Designing an antibody Fv against a bacterial acetyltransferase

Our target was a bacterial acetyltransferase, possibly a single domain of the full protein. The site was a stretch of strands and loops where hydrophobic side chains lay among charged ones. Every structure and outcome here was computed, and none was measured in a laboratory.

Target sequence: MFDRSIRYHCVKEGELVIGSHTHVGAGTHVCARQSVLIGDNVLIAEHVTIRDQDHIFGPGLVTARSGFATAPIVIGNNVWCGAKVTVTKGVSIGDNAVIGANSVVTKDIPSEVVAAGNPAAVIREITSSNP

Starting Fv: VH: QVQLQQSGADLVRPGASVKLSCTASGFTITDHLIHWVKQRPEQGLEWIGRIYPGLGFTKYAPKFQDKATLTADTSSNTAYLQLSSLTSEDTAVYYCGRDSLLSSWGQGTTLTVSS VL: DIVMTQSQKLMSTSVGDRVSITCKASQINLFMVAWYQQKPGQSPKPLIYLISFRATGVPDRFTGSGSGTDFTLTINNVQSDDLADYFCLQNSNGRLTFGAGTKLELK

Folding the sequences together gives this model.
Amino acid sequence: MFDRSIRYHCVKEGELVIGSHTHVGAGTHVCARQSVLIGDNVLIAEHVTIRDQDHIFGPGLVTARSGFATAPIVIGNNVWCGAKVTVTKGVSIGDNAVIGANSVVTKDIPSEVVAAGNPAAVIREITSSNP
Amino acid sequence: QVQLQQSGADLVRPGASVKLSCTASGFTITDHLIHWVKQRPEQGLEWIGRIYPGLGFTKYAPKFQDKATLTADTSSNTAYLQLSSLTSEDTAVYYCGRDSLLSSWGQGTTLTVSS
Amino acid sequence: DIVMTQSQKLMSTSVGDRVSITCKASQINLFMVAWYQQKPGQSPKPLIYLISFRATGVPDRFTGSGSGTDFTLTINNVQSDDLADYFCLQNSNGRLTFGAGTKLELK
């Protein structure tokens, strides 16, 4: 039972897990150098970028030749990730969270909240169905 | 360097209230979850609740809903645990911890409630 | 409501042994699982996060594994410095629950 979008990028040592009944929209890039874990019943909209790596940079470094820093990404069960969201390395998004479109998620998002913005921040708790 | 520095040991009477503090250095608490955890000497760890200081959102374990109040002062980079109507069952070590999987822990505050 | 069960309360071992400490969850599909070491009089120290990733500074003789409901912390080549309590944690639903802990002692 495979409810799967096209695979994007997984470096051969990387781990990518996508749970059951999860949808990954068109034009979305999932780049797993170390680990990207996506739970069950997740809605990932179009043109989302999920990347568990950054190029290393600094004074005296040539960024393109300095390799990567990685940290694992977890997207919990029943998360809705809006269109054009960017999720950066090391982020954990808790179960039942909603990420507004065009957000840049650079820090952990708690379970059962709505978060949005660049950088993304918690807007409110989800305590009832949307109006 | 990320650190969570907790207030010192406290001895209080039954029926009183106490406010324990957890001050962060090396990061700003505004955009991080701060959890509080209770440990009695012979027992495991119990989650009390957590706060998201930037917006003041709290969540409590049911057992602590009427016992604990979590607050924060972002200007002093400090989170607080207030415990009310103290009894001997509140004698424990209390920890604060950062983020969803408690990547950093405070050193603990020993609270003794003596009748 | 998720219960984490560590059925082994006490384990005796010898230096150089391999030990496995288990933690069983009351539901499946947990990713947000971590392990901690606590020595007497000290705060817990992170060992493993997200099932299998070592926290900063943790020796590679500590490994984590698991899937479904079964999670394991394995200590290879046990050292005398590994005498401690070990416990698991989950946070899949924003409510933390801990295992009751497993005490590791040397014979």
């Amino acid at each position: 039972m495979f409810d799967r979008s096209i695979r994007y990028h997984c470096v051969k040592e990387g781990e990518l897990v996508i749970g059951s009944h999860t949808h990954v929209g068109a034009g979305t890039h999932v780049c797993a150098r170390q680990s990207v874990l996506i739970g069950d019943n997740v809605l990932i909209a179009e043109h989302v970028t999920i990347r568990d790596q950054d190029h290393i940079f600094g004074p005296g470094l040539v960024t393109a030749r300095s390799g990567f820093a990685t940290a694992p990404i977890v997207i919990g069960n029943n998360v809705w990730c809006g269109a054009k969201v960017t999720v950066t390395k090391g982020v954990s998004i808790g179960d039942n969270a909603v990420i507004g479109a065009n957000s840049v998620v650079t820090k952990d998002i708690p379970s059962e909240v709505v978060a949005a913005g660049n950088p993304a921040a918690v807007i409110r708790e989800i305590t009832s169905s949307n109006p | 360097q990320v650190q969570l520095q907790q207030s010192g040991a406290d001895l209080v009477r039954p029926g009183a209230s106490v406010k324990l503090s957890c001050t962060a250095s090396g990061f700003t608490i505004t955009d991080h979850l701060i959890h509080w955890v209770k440990q009695r000497p012979e027992q495991g760890l119990e989650w009390i609740g957590r706060i998201y200081p930037g917006l003041g959102f709290t969540k409590y374990a049911p057992k602590f809903q009427d016992k604990a109040t979590l607050t924060a002062d972002t200007s002093s980079n400090t989170a607080y645990l207030q415990l009310s109507s103290l009894t001997s069952e509140d004698t424990a070590v209390y920890y604060c911890g950062r983020d969803s999987l408690l990547s950093s822990w405070g050193q603990g505050t020993t609270l003794t409630v003596s009748s | 409501d998720i219960v984490m069960t560590q059925s082994q309360k006490l384990m005796s071992t010898s230096v150089g042994d391999r030990v496995s400490i288990t933690c069983k969850a009351s539901q499946i599909n947990l990713f947000m699982v971590a392990w901690y070491q606590q020595k007497p009089g000290q705060s817990p120290k992170p060992l493993i996060y997200l099932i299998s990733f070592r926290a900063t500074g943790v020796p590679d003789r500590f490994t984590g594994s698991g899937s479904g409901t079964d999670f394991t912390l394995t200590i290879n080549n046990v050292q005398s410095d590994d005498l401690a309590d070990y416990f698991c944690l989950q946070n899949s639903n924003g409510r933390l629950t801990f295992g009751a802990g497993t005490k590791l002692e040397l014979k």

Numbering runs sequentially along each chain. Binder residues are marked VH or VL, and the others belong to the target. At the start, VH faced Lys107 to Glu112 and Val122 to Glu125, while VL covered a patch around Leu37, Pro72 and Val74. Each trial was compared with the best design so far, the working design.

Trial 1. A variant with VH Gly54 to Ala and VH Leu55 to Lys, both in CDR-H2, was built from the starting Fv. It was predicted to be the stronger binder and became the working design. Position 54 made no steady contact either way, and the lysine only grazed Val122 and Ile123, where leucine had packed. Farther off, VL Asn29 gained a hydrogen bond to Asn77, and VL Ser92 gained bonds to Asp95 and Ser111. These may have helped, but neither edit could be credited alone.

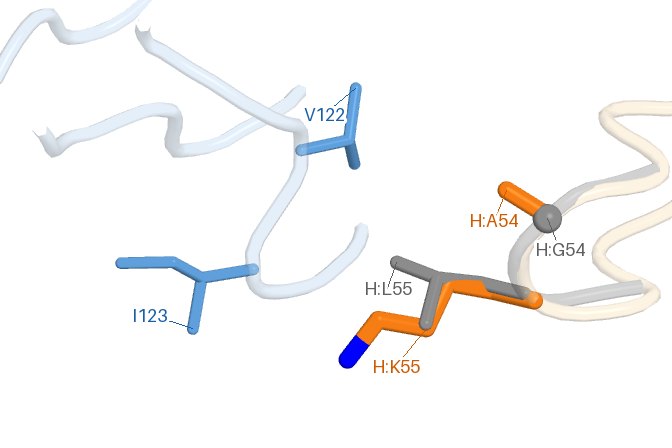
VH Gly54 to Ala and Leu55 to Lys near Val122 and Ile123, with old side chains gray, new ones orange and target residues blue. Throughout, dashed lines are the polar contacts of just the one model drawn; some don't hold up in repeat predictions, and the text doesn't count them.

Trial 2. The thing to know about VH Leu33 to Phe with VH Lys55 to Phe is that the pair greatly weakened the predicted interaction. Leucine, in CDR-H1, had rested on Pro110, and lysine had brushed Val122 and Ile123. With both rings present, the Fv could not be placed reliably. Crowding was plausible, though either edit could have been responsible.

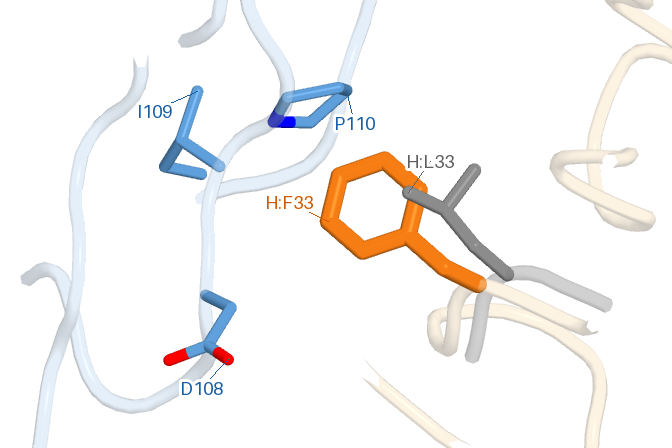
VH Leu33 to Phe beside target Asp108, Ile109 and Pro110.

Trial 3. Our model suggested that VH Lys59 to Asp severely hindered recognition. This CDR-H2 lysine had formed a salt bridge with Glu112, and without it no dependable complex emerged. Putting an acid opposite an acid probably turned attraction into repulsion.

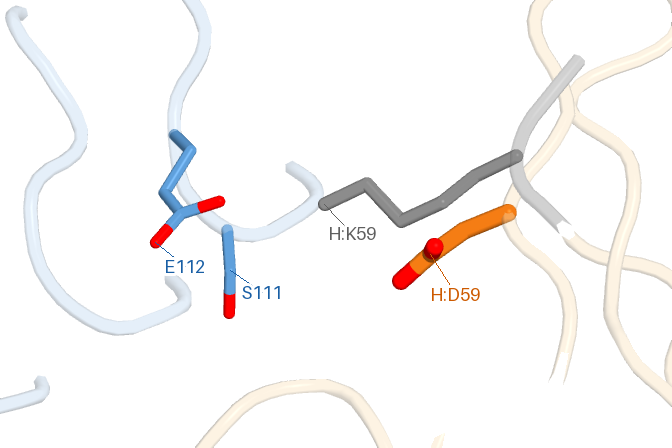
VH Lys59 to Asp beside target Ser111 and Glu112.

Trial 4. The variant combining VH Lys59 to Ser with VH Ser100 to Tyr was predicted to be a far weaker binder. Serine at 59 gave up the Glu112 salt bridge. In CDR-H3, position 100 went from skimming Asp108 to lying against target Gly94. VL Met32 picked up Val74, but the three hydrogen bonds gained in trial 1 disappeared. The added packing apparently could not repay those polar losses.

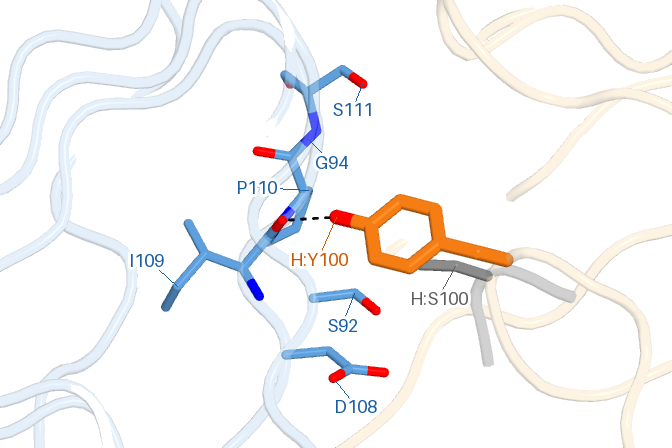
VH Ser100 to Tyr with target Ser92, Gly94 and Asp108 through Ser111.

Trial 5. VH Leu33 to Val left the predicted interaction about where it was, and we kept leucine. Both side chains packed on Pro110, so a shorter aliphatic group seemed sufficient. Elsewhere, VH Asp99 came close to the like-charged Asp108, and VL lost contacts with Gly39, Asn77 and Ser111, with little net effect.

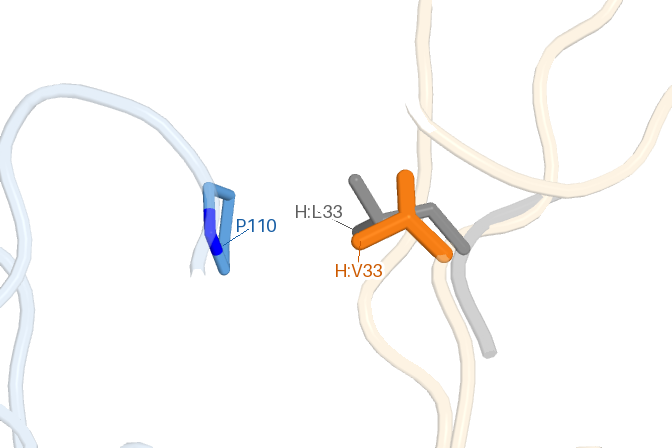
VH Leu33 to Val beside target Pro110.

Trial 6. Our model suggested that VL Phe53 to Leu, in CDR-L2, hindered recognition. The ring had spanned Gln34, Ser35 and Pro72, whereas leucine reached only Pro72. The salt bridge from VH Arg50 to Glu125 and both VL Ser92 hydrogen bonds also went. This patch seemed to want a broad, flat side chain.

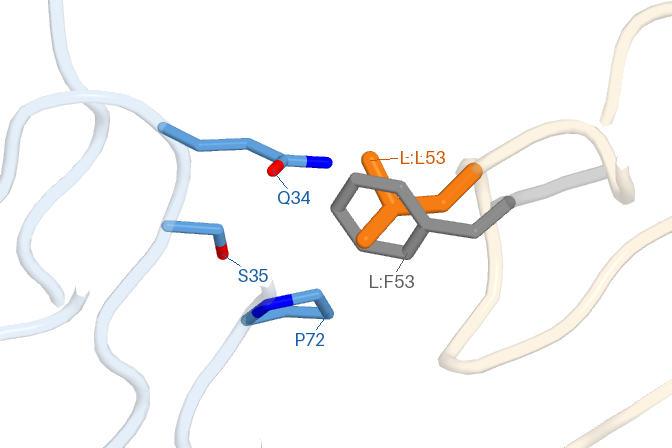
VL Phe53 to Leu with target Gln34, Ser35 and Pro72.

Trial 7. The VH Phe57 to His variant came out as a much weaker binder in the prediction. This CDR-H2 phenylalanine had lain across Val122, Arg124 and Glu125, and with histidine the binding position became uncertain. A smaller, more polar ring was probably a poor cover for valine and the hydrocarbon stems of the charged residues.

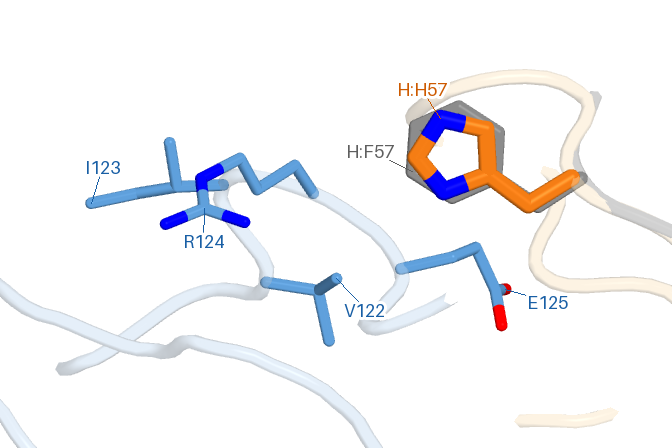
VH Phe57 to His with target Val122 through Glu125.

Trial 8. VH Lys59 to Ser, this time alone, weakened the predicted interaction. Short, neutral serine could not replace the bridge to Glu112, and VL Asn29 also let go of Asn77. The setback was smaller than in trial 4, suggesting that VH Tyr100 had added a cost of its own there.

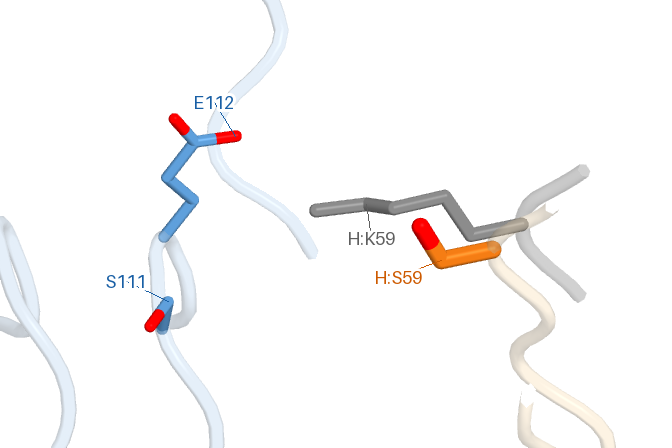
VH Lys59 to Ser beside target Ser111 and Glu112.

Trial 9. Our model suggested that VH Thr58 to Glu made no real difference to recognition, and we kept threonine. Both residues made only glancing contact with Glu125. The new charge was presumably too peripheral to matter, although it sat right next to VH Lys59.

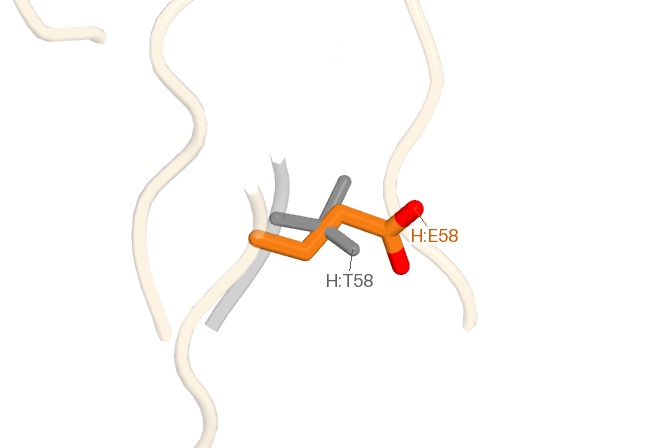
VH Thr58 to Glu, with no target residue close enough to be drawn.

Trial 10. The variant carrying VH Tyr52 to Trp, in CDR-H2, was predicted to be the weaker binder. Tyrosine had packed on Val122, while tryptophan touched both Val122 and Pro110. That wider contact did not explain the decline, though the extra bulk or the missing hydroxyl might have.

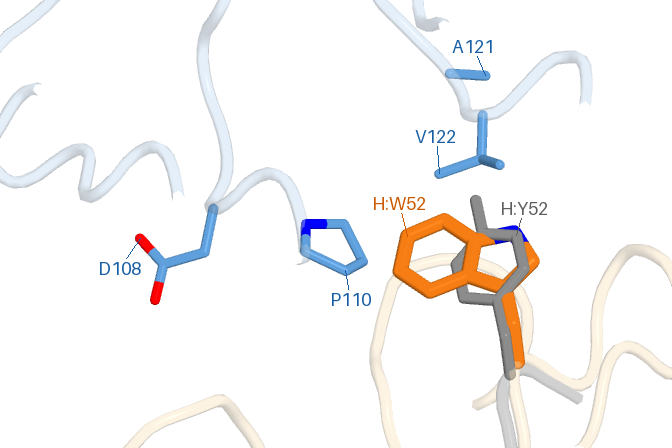
VH Tyr52 to Trp with target Asp108, Pro110, Ala121 and Val122.

Trial 11. The thing to know about VH Lys59 to Arg is that it left the predicted interaction essentially unchanged. Arginine preserved the Glu112 salt bridge, hydrogen-bonded to that residue's backbone and added a bridge to Glu125. VH Lys55 also bonded to the Val122 backbone. Positive charge at 59 seemed to be what counted, since the extras brought no clear gain. We kept lysine.

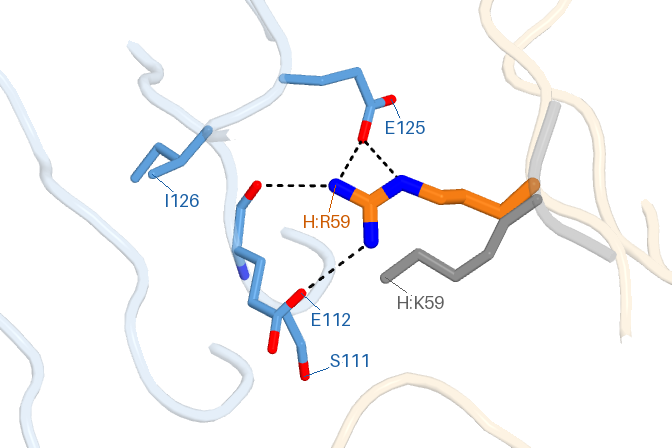
VH Lys59 to Arg with target Ser111, Glu112, Glu125 and Ile126.

Trial 12. Our model suggested that VH Lys55 to Tyr badly hindered recognition. Lysine had made light contact with Val122 and Ile123, and tyrosine left no trustworthy arrangement of the complex. Together with trial 2, this hinted that a position which accommodated leucine and lysine was ill suited to a rigid ring.

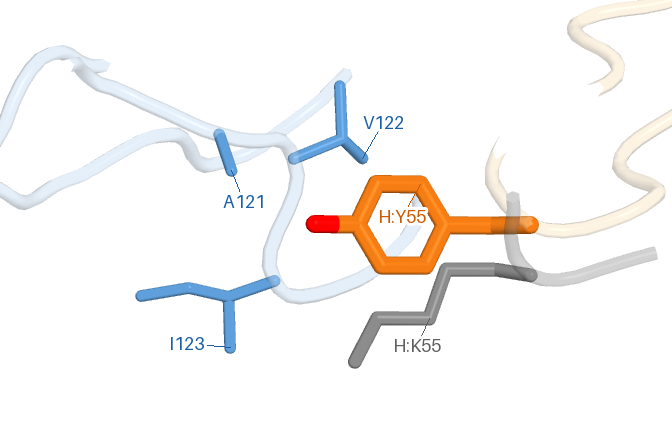
VH Lys55 to Tyr with target Ala121, Val122 and Ile123.

Trial 13. The VL Ser52 to Lys variant was predicted to be the stronger binder, and it became the working design. This CDR-L2 serine had no lasting contact with the target, but lysine formed a salt bridge with Glu15. Its length and charge probably let it recruit an acid at the rim without disturbing the other contacts.

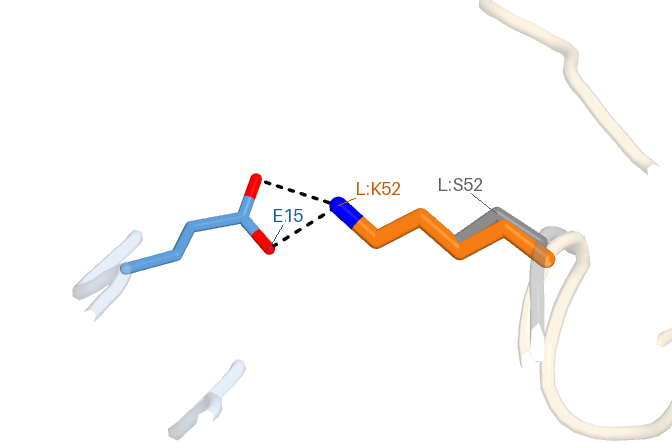
VL Ser52 to Lys beside target Glu15.

Trial 14. VH Leu33 to Val, now alongside VL Lys52, strengthened the predicted interaction and was carried forward. Valine still sat on Pro110, which VH Tyr52 now also reached, and VH Lys55 settled against Val122 and Ile123. In exchange, VH Arg50 lost its bridge to Glu125, VH Tyr52 its hydrogen bond to the Val122 backbone, and VH Phe57 its contact with Ile123. The smaller residue may have let its neighbors repack, but the contacts did not reveal why the same edit had been neutral in trial 5.

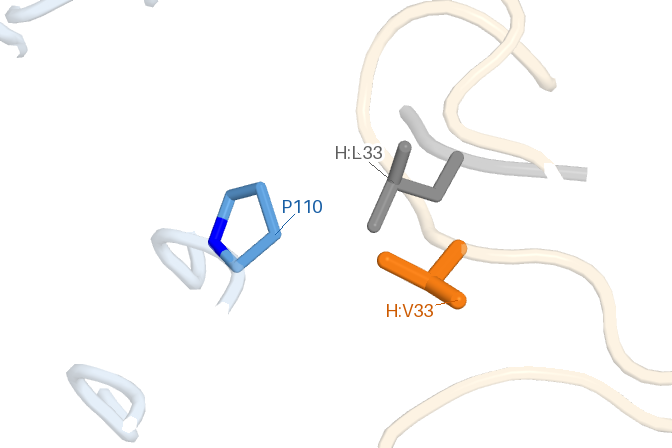
VH Leu33 to Val next to target Pro110.

That last variant was the best overall, carrying VH Val33, Ala54 and Lys55 and VL Lys52. It was predicted to bind far better than the starting Fv, with a confidently modelled interface.

Final Fv: VH: QVQLQQSGADLVRPGASVKLSCTASGFTITDHVIHWVKQRPEQGLEWIGRIYPAKGFTKYAPKFQDKATLTADTSSNTAYLQLSSLTSEDTAVYYCGRDSLLSSWGQGTTLTVSS VL: DIVMTQSQKLMSTSVGDRVSITCKASQINLFMVAWYQQKPGQSPKPLIYLIKFRATGVPDRFTGSGSGTDFTLTINNVQSDDLADYFCLQNSNGRLTFGAGTKLELK

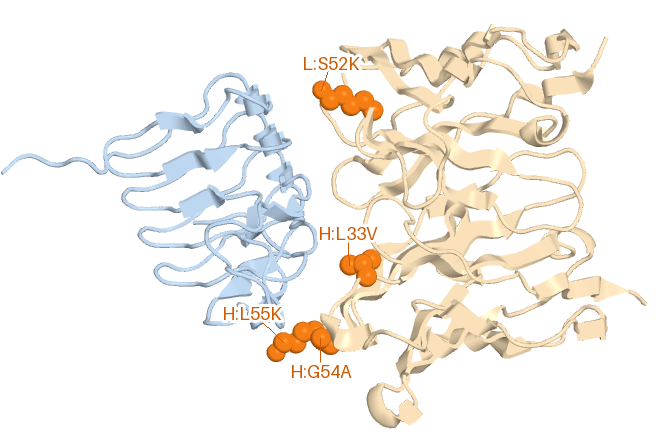
The final complex, with the target pale blue, the binder pale orange and side chains that differ from the start as orange spheres.

So what did this target want? The predictions favored positive side chains facing its acids: lysine or arginine at VH 59 for Glu112, and lysine at VL 52 for Glu15. They favored phenylalanine at VH 57 over Val122, Arg124 and Glu125, and at VL 53 over Gln34, Ser35 and Pro72. Around Pro110, Val122 and Ile123, they preferred a compact aliphatic residue at VH 33, tyrosine at VH 52 and a flexible chain at VH 55. VL Phe31, Tyr49 and Leu50 supplied further hydrophobic packing, though they were never varied.

The predictions argued against removing or reversing the charge at VH 59, trading either phenylalanine for the smaller residues tried, and adding bulky rings at VH 52, VH 55 and probably VH 100. Touching more of the target was not enough by itself, and a side chain's size and charge had to suit the spot it faced.